User: The target is a winged helix-turn-helix transcriptional regulator from Elioraea.

Target sequence: MDVSTLDAQAEAAAALLKSLANPVRLKILCALVEGERSVGALAERAGVRETVVSQHLMRLRAEGLVKNRRVATTVYYAITEGPALGVLEALHEAFCRPEQAPRR

Starting nanobody, numbered sequentially: EVQLVESGGGQVETGGSLRLSCQASGSIDGIYLMAWFRQRPGKEREFVATIFARSGSTTYGSSVKGRFTISRDNAKSTVYLQMNSLKPEDTAVYYCYAGEGDGRSWGQGTQVTVSS

Structure prediction before any mutation:
Amino acid sequence: MDVSTLDAQAEAAAALLKSLANPVRLKILCALVEGERSVGALAERAGVRETVVSQHLMRLRAEGLVKNRRVATTVYYAITEGPALGVLEALHEAFCRPEQAPRR
Amino acid sequence: EVQLVESGGGQVETGGSLRLSCQASGSIDGIYLMAWFRQRPGKEREFVATIFARSGSTTYGSSVKGRFTISRDNAKSTVYLQMNSLKPEDTAVYYCYAGEGDGRSWGQGTQVTVSS
């Protein structure tokens, strides 16, 4: 294994763990494990204003953890493919599972 | 606290080049990445490029990949954005960003205008 590649992967992993130390970012990432979502959908899911979600998304984008794409006038976010996705899936299963079907 | 000072913005013709600089000062030992974002007229800030502080690993937004290069000068706590093959769509305010432990810092922004 190339030492410079290991260093880059470790640095990205550390950035992921630091980002998870924020409850709003954790909620955003858990929602994105379930599928790509608009800023509005993420705001609703995380219980904060869209501007707050946008600030967190910019951090996550700079860290390389999310990517975005435009469809017409709407921007959608998704988790970047790579090793971080497996970690996020494990956290989602352990702590972030969606609630059961709508309660009666 | 981290202070970020951008420079190098200006006006350039389509196809031209500019190099932006961002110098970090203050409590810089907590910075784990630096990045560039831009805000085009009528749009939200969008990601341009990142460089990680220790490894130097880089990533780019799809609209600039292959045309822009982010780099650093280890001796000066300075990050650069070399912008080549500029297009009118690259017209924006460019912001330097520093990722810190639980926080972040933004620069003041520098205007880049690409004319036809």

Advisor: All structures and outcomes here are computed predictions, not measurements.

User: Which way does A53K, in the binder's CDR2, shift affinity?

Advisor: Downward; predicted affinity drops, so the starting design remains the parent. The backbone of Ala53 hydrogen-bonds to the target's Glu11. Lysine might seem a good partner for that acid, but the variant has no reliable docked position, leaving the cause unclear.

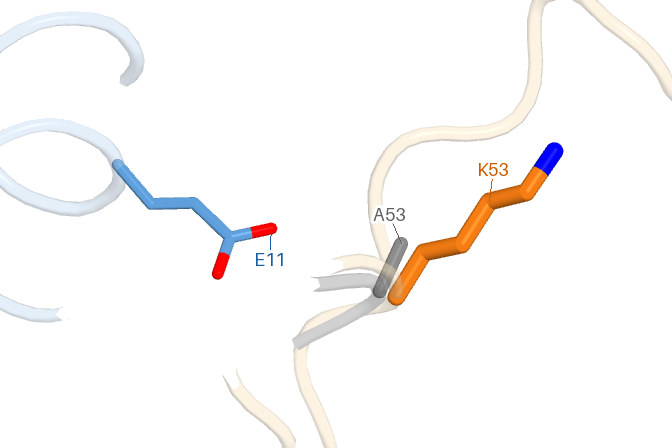
A53K beside target Glu11, with the old side chain gray, the new one orange and target residues blue. These views use one predicted model apiece and draw its polar contacts as dashes; the text goes by what most predictions agree on, which may be fewer bonds.

User: Should T50S/R54S, both in CDR2, bind worse than the parent?

Advisor: No, it should bind better, and it becomes the parent. Ser50 keeps threonine's fit against the target's Ala62 and its hydrogen bond to that backbone, while Ser54 keeps arginine's backbone bond to target Glu11. Elsewhere, binder Lys43 no longer sits near the like-charged target Arg70, and binder Tyr97 loosens from Ala62. Smaller side chains may seat more easily, but neither edit can take sole credit.

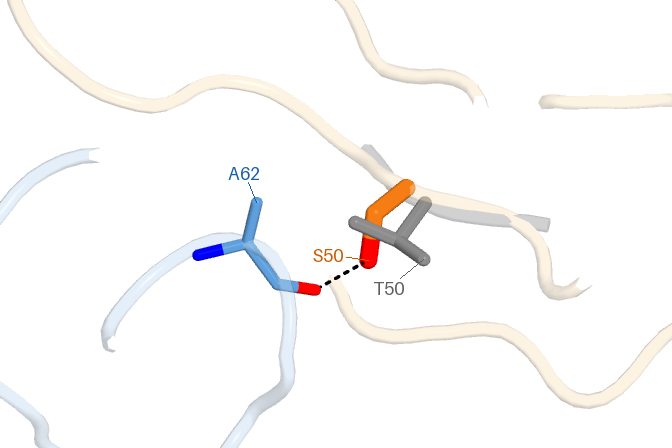
T50S beside target Ala62.

User: Judge L33F/R104P, in CDR1 and CDR3: does binding drop?

Advisor: Yes, predicted binding drops sharply. In the parent, Leu33 rests against the target's Ala62 and Glu63, and Arg104 reaches toward its Gln55. The variant cannot be placed with confidence. Phenylalanine could crowd the site or proline could distort the loop.

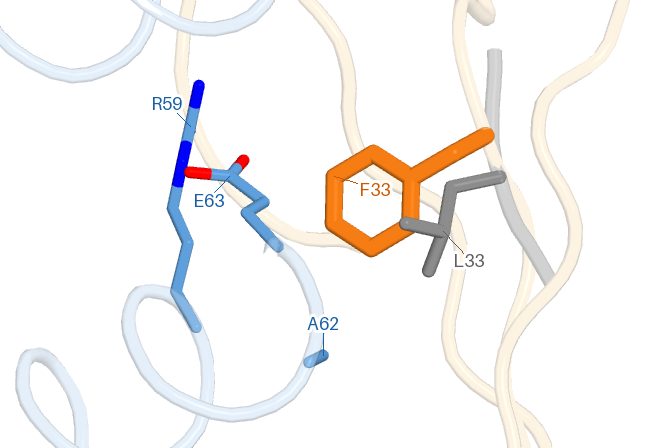
L33F among target Arg59, Ala62 and Glu63.

User: Predict the direction for S54K/Y97F, in CDR2 and CDR3.

Advisor: Steeply downward in the prediction. Ser54 bonds through its backbone to target Glu11, while Tyr97 only grazes target Arg59 and Ala62. Lengthening the first and removing the second's hydroxyl leaves no dependable complex, and either edit could be responsible.

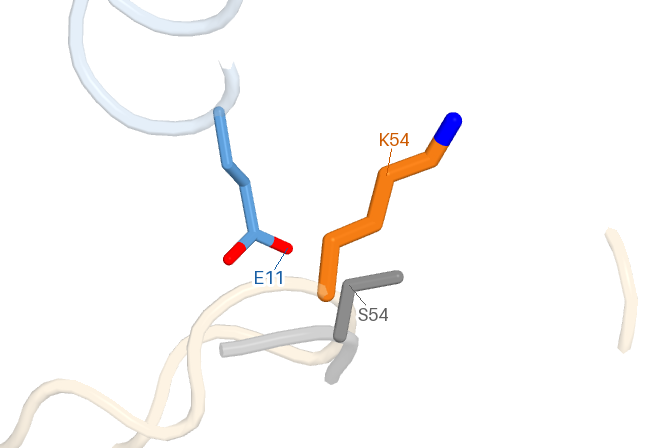
S54K laid onto the parent's pose, beside target Glu11.

User: Is S50K likely to bind worse than the parent?

Advisor: Yes, it is expected to bind far worse. Ser50 lies directly against target Ala62 and bonds to its backbone. With lysine the docking becomes uncertain, probably because a long, charged side chain cannot fit so close to the helix.

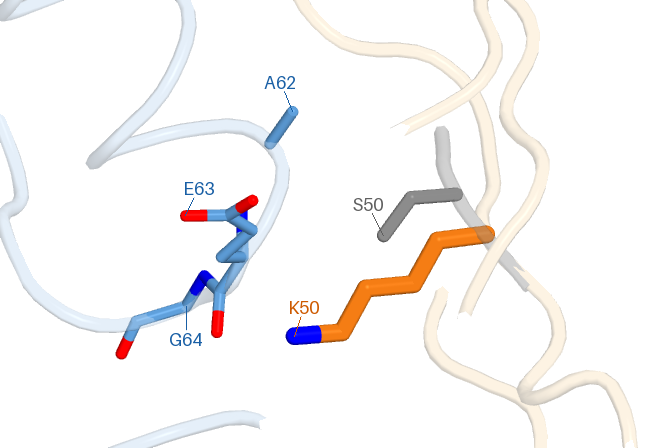
S50K near target Ala62, Glu63 and Gly64.

User: Does binding drop with G99V, in CDR3?

Advisor: No, predicted binding climbs, and this becomes the parent. Gly99 makes no consistent contact, whereas Val99 leans on the target's Arg59, whose hydrocarbon stem can suit a nonpolar neighbor. Binder Tyr97 also settles against Arg59 and Ala62. Binder Tyr32 gains contact with target Lys18 and stops nestling against target Glu63, though it keeps that hydrogen bond.

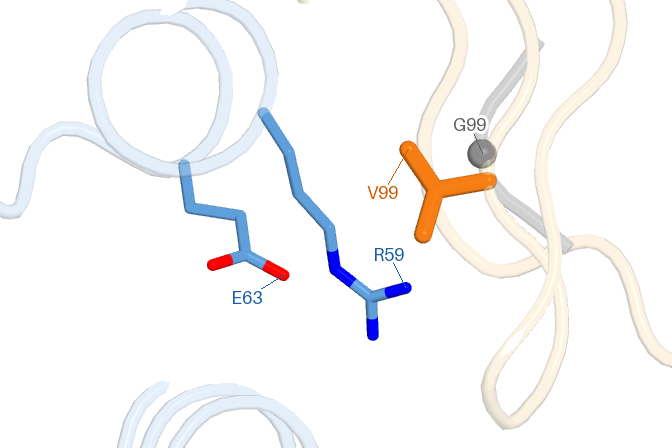
G99V near target Arg59 and Glu63.

User: Which way does Y97T move affinity?

Advisor: Downward; predicted affinity falls a long way. Tyr97 now spans the target's Arg59 and Ala62, and with threonine no trustworthy arrangement emerges. A short side chain probably cannot replace the ring's reach and broad face.

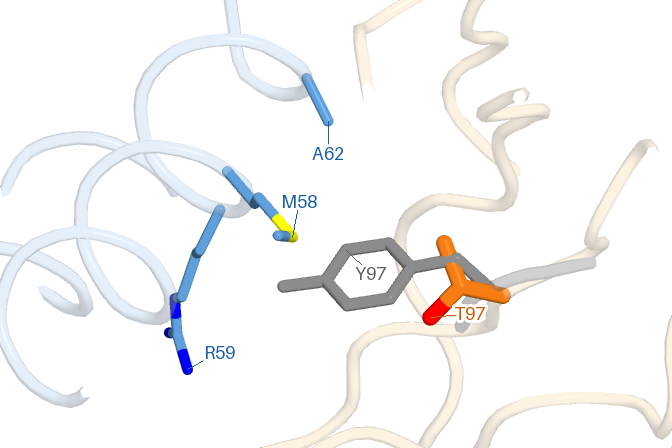
Y97T near target Met58, Arg59 and Ala62.

User: Would S54D be a weaker binder than the parent?

Advisor: Yes, much weaker by prediction. The backbone bond from Ser54 to target Glu11 disappears, and Asp54 puts a negative charge beside that acid, which likely repels it. Binder Ser55 now presses against Glu11 but loses its own backbone bond there and its contact with target Ala8. A new salt bridge from binder Asp102 to target Arg59 does not compensate.

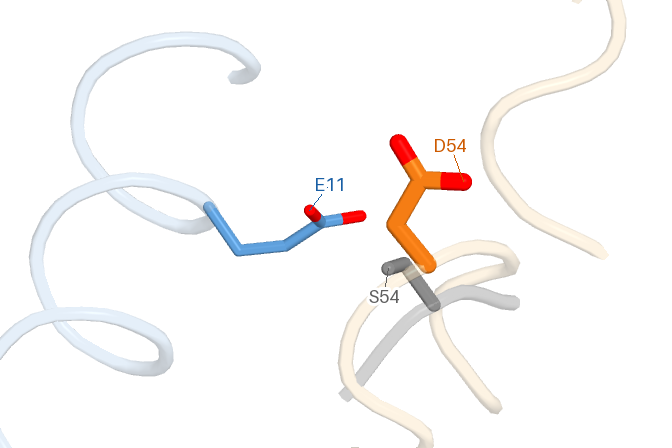
S54D beside target Glu11.

User: Judge S54R: does binding drop?

Advisor: Yes, modelled binding drops heavily. Arg54 only brushes target Glu11 and loses serine's backbone bond, so opposite charge is not enough. The starting design makes that bond with arginine, so the effect seems to depend on context. This reversal suggests that R54S contributes to the earlier gain, although the parent has since changed.

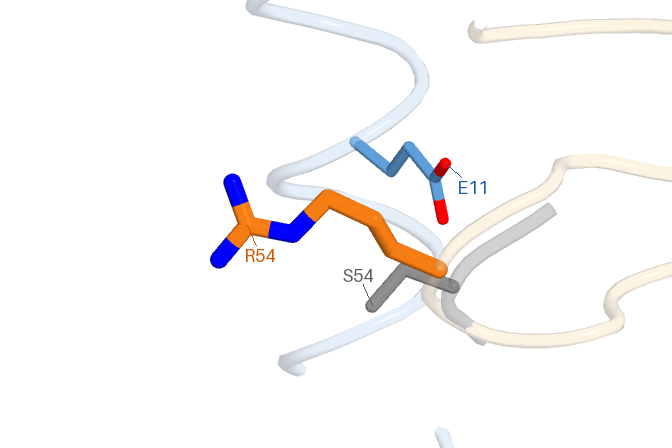
S54R beside target Glu11.

User: Predict how Y97A shifts affinity.

Advisor: Far downward, as computed. Alanine gives up Tyr97's contacts with target Arg59 and Ala62 and makes no lasting ones of its own. Binder Arg104 gains a hydrogen bond to the backbone of target Gln55, without making up the loss. Together with the threonine result, this argues for a large side chain at 97.

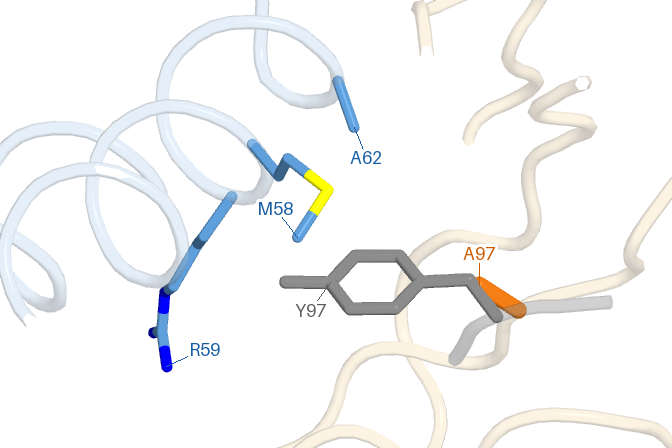
Y97A near target Met58, Arg59 and Ala62.

User: Should Y32H/S50T, in CDR1 and CDR2, bind worse than the parent?

Advisor: Yes, it should bind far worse. Tyr32 lies against target Ala15 and Lys18 and hydrogen-bonds to Arg59 and Glu63, while Ser50 holds target Ala62. The variant's placement is unresolved. Thr50 makes serine's contacts in the starting design, which casts suspicion on the shorter histidine, but the edits are not separated.

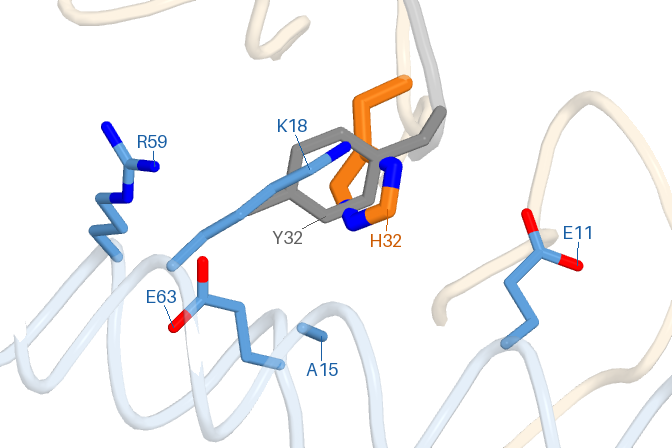
Y32H among target Glu11, Ala15, Lys18, Arg59 and Glu63.

User: Does A35T, in CDR1, lower binding?

Advisor: Yes, predicted binding falls sharply. Ala35 has only glancing contact with target Ala62, yet threonine leaves no convincing binding mode. So light a contact does not explain the loss, though there may be no room for a branched side chain.

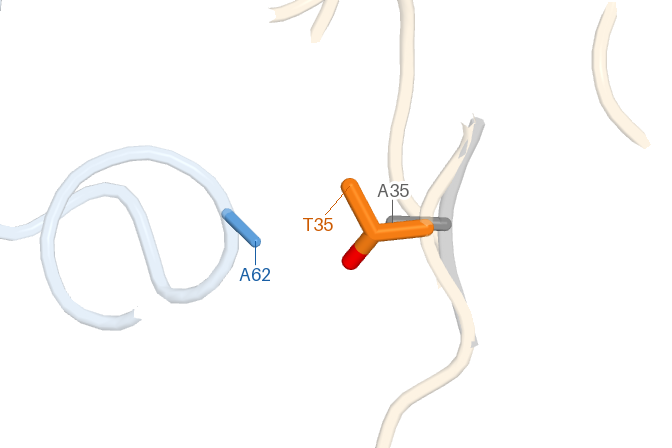
A35T laid onto the parent's pose, beside target Ala62.

User: In which direction does L33V/S50V take affinity?

Advisor: Downward; expected affinity is far lower. Leu33 and Ser50 both meet target Ala62, and Leu33 also touches Glu63. Valine shortens the reach at 33 and removes the hydroxyl at 50. The complex becomes too uncertain to show which matters more.

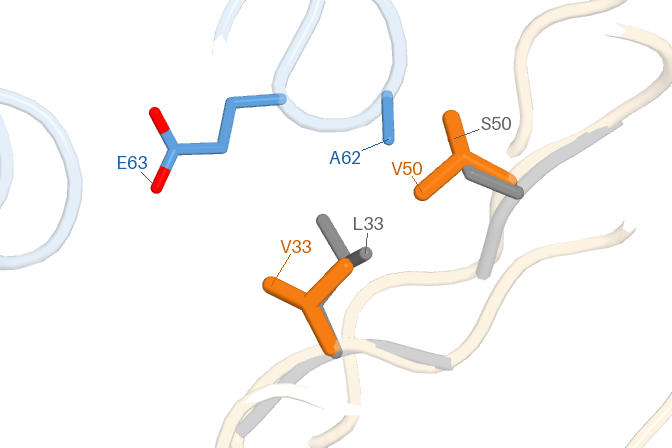
L33V/S50V laid onto the parent's pose, near target Ala62 and Glu63.

User: Is R104V, in CDR3, likely to bind worse than the parent?

Advisor: No, it should bind better, and it becomes the parent. Arg104 by now only skims target Gln55, whereas Val104 sits against target Arg59. Binder Tyr97 also gains a hydrogen bond to the backbone of Arg59. A compact, uncharged side chain plausibly suits that positive residue better than another arginine does.

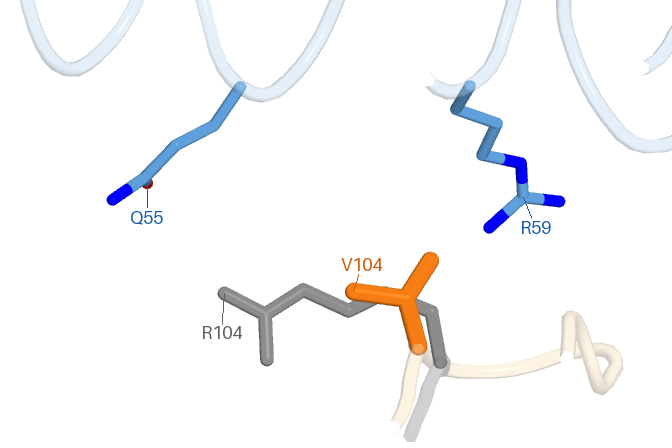
R104V near target Gln55 and Arg59.

User: Judge L33R: does binding drop?

Advisor: Yes, it drops steeply in the prediction. Leu33 covers target Ala62 and Glu63, and arginine yields no credible docking despite the nearby acid. Leucine's size and nonpolar shape seem to matter, which also fits the paired phenylalanine and valine results.

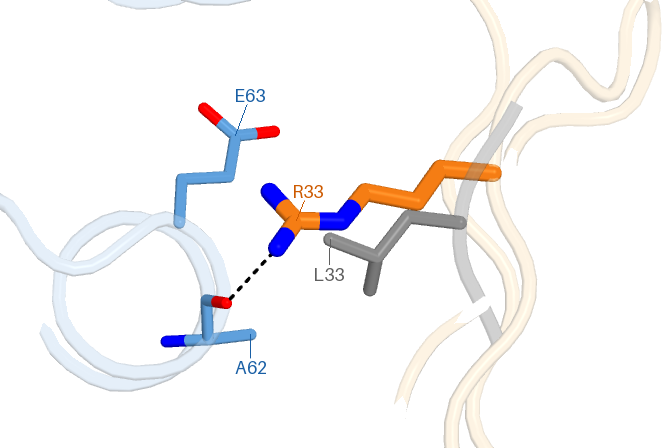
L33R near target Ala62 and Glu63.

User: Which way does G103S, in CDR3, shift affinity?

Advisor: Neither direction; predicted affinity is about the same, and the parent stays. Glycine and serine both just graze target Arg59, so the added hydroxyl appears to offer little.

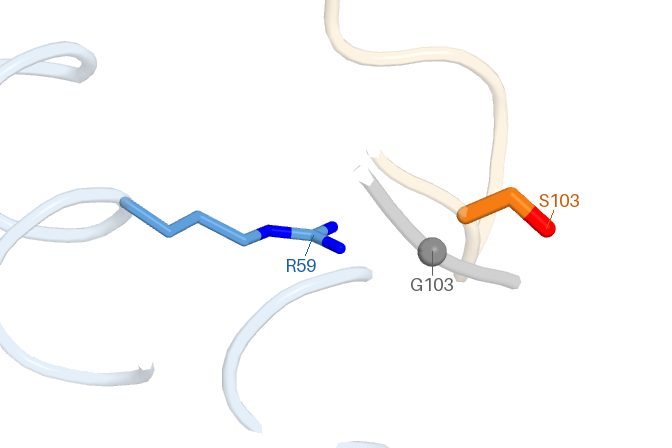
G103S beside target Arg59.

User: Which design comes out best, and what does this target want from a binder?

Advisor: The best carries T50S/R54S/G99V/R104V. It is predicted to bind far better than the start, with a confidently modelled interface.

Final sequence: EVQLVESGGGQVETGGSLRLSCQASGSIDGIYLMAWFRQRPGKEREFVASIFASSGSTTYGSSVKGRFTISRDNAKSTVYLQMNSLKPEDTAVYYCYAVEGDGVSWGQGTQVTVSS

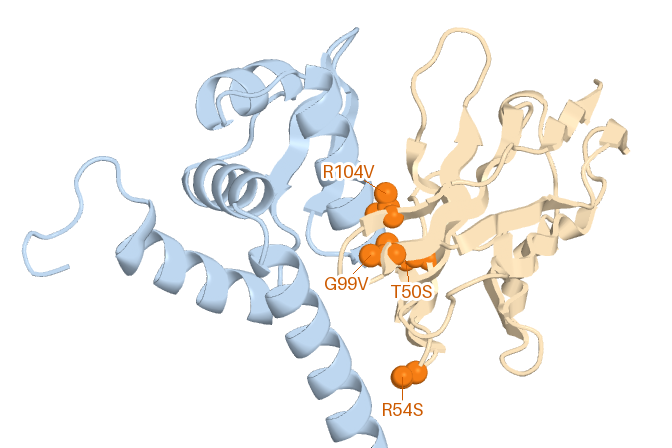
The final complex, with the target pale blue, the binder pale orange and side chains that differ from the start as orange spheres.

The predictions favor a close fit along the target's helix from Met58 to Glu63. Around target Arg59, they favor small nonpolar valines at binder positions 99 and 104 and the large ring of Tyr97. Around target Ala62, they favor Leu33, a small Ala35 and a short hydroxyl side chain at 50, serine in the best design. Binder Phe37, Phe47 and Trp106 add aromatic cover over target Met58, Arg61 and Ala62, though no round tests them.

Binder Tyr32 links that helix to target Ala15 and Lys18. Nearby, binder Phe52 rests on target Glu11 and Ala15, and the small, neutral Ser54 and Ser55 hydrogen-bond to Glu11.

The predictions argue against shrinking Tyr97, crowding Ala62 or putting an acid beside Glu11. They also discourage long positive side chains at binder positions 33, 50, 53 and 54, even where a target acid lies close by.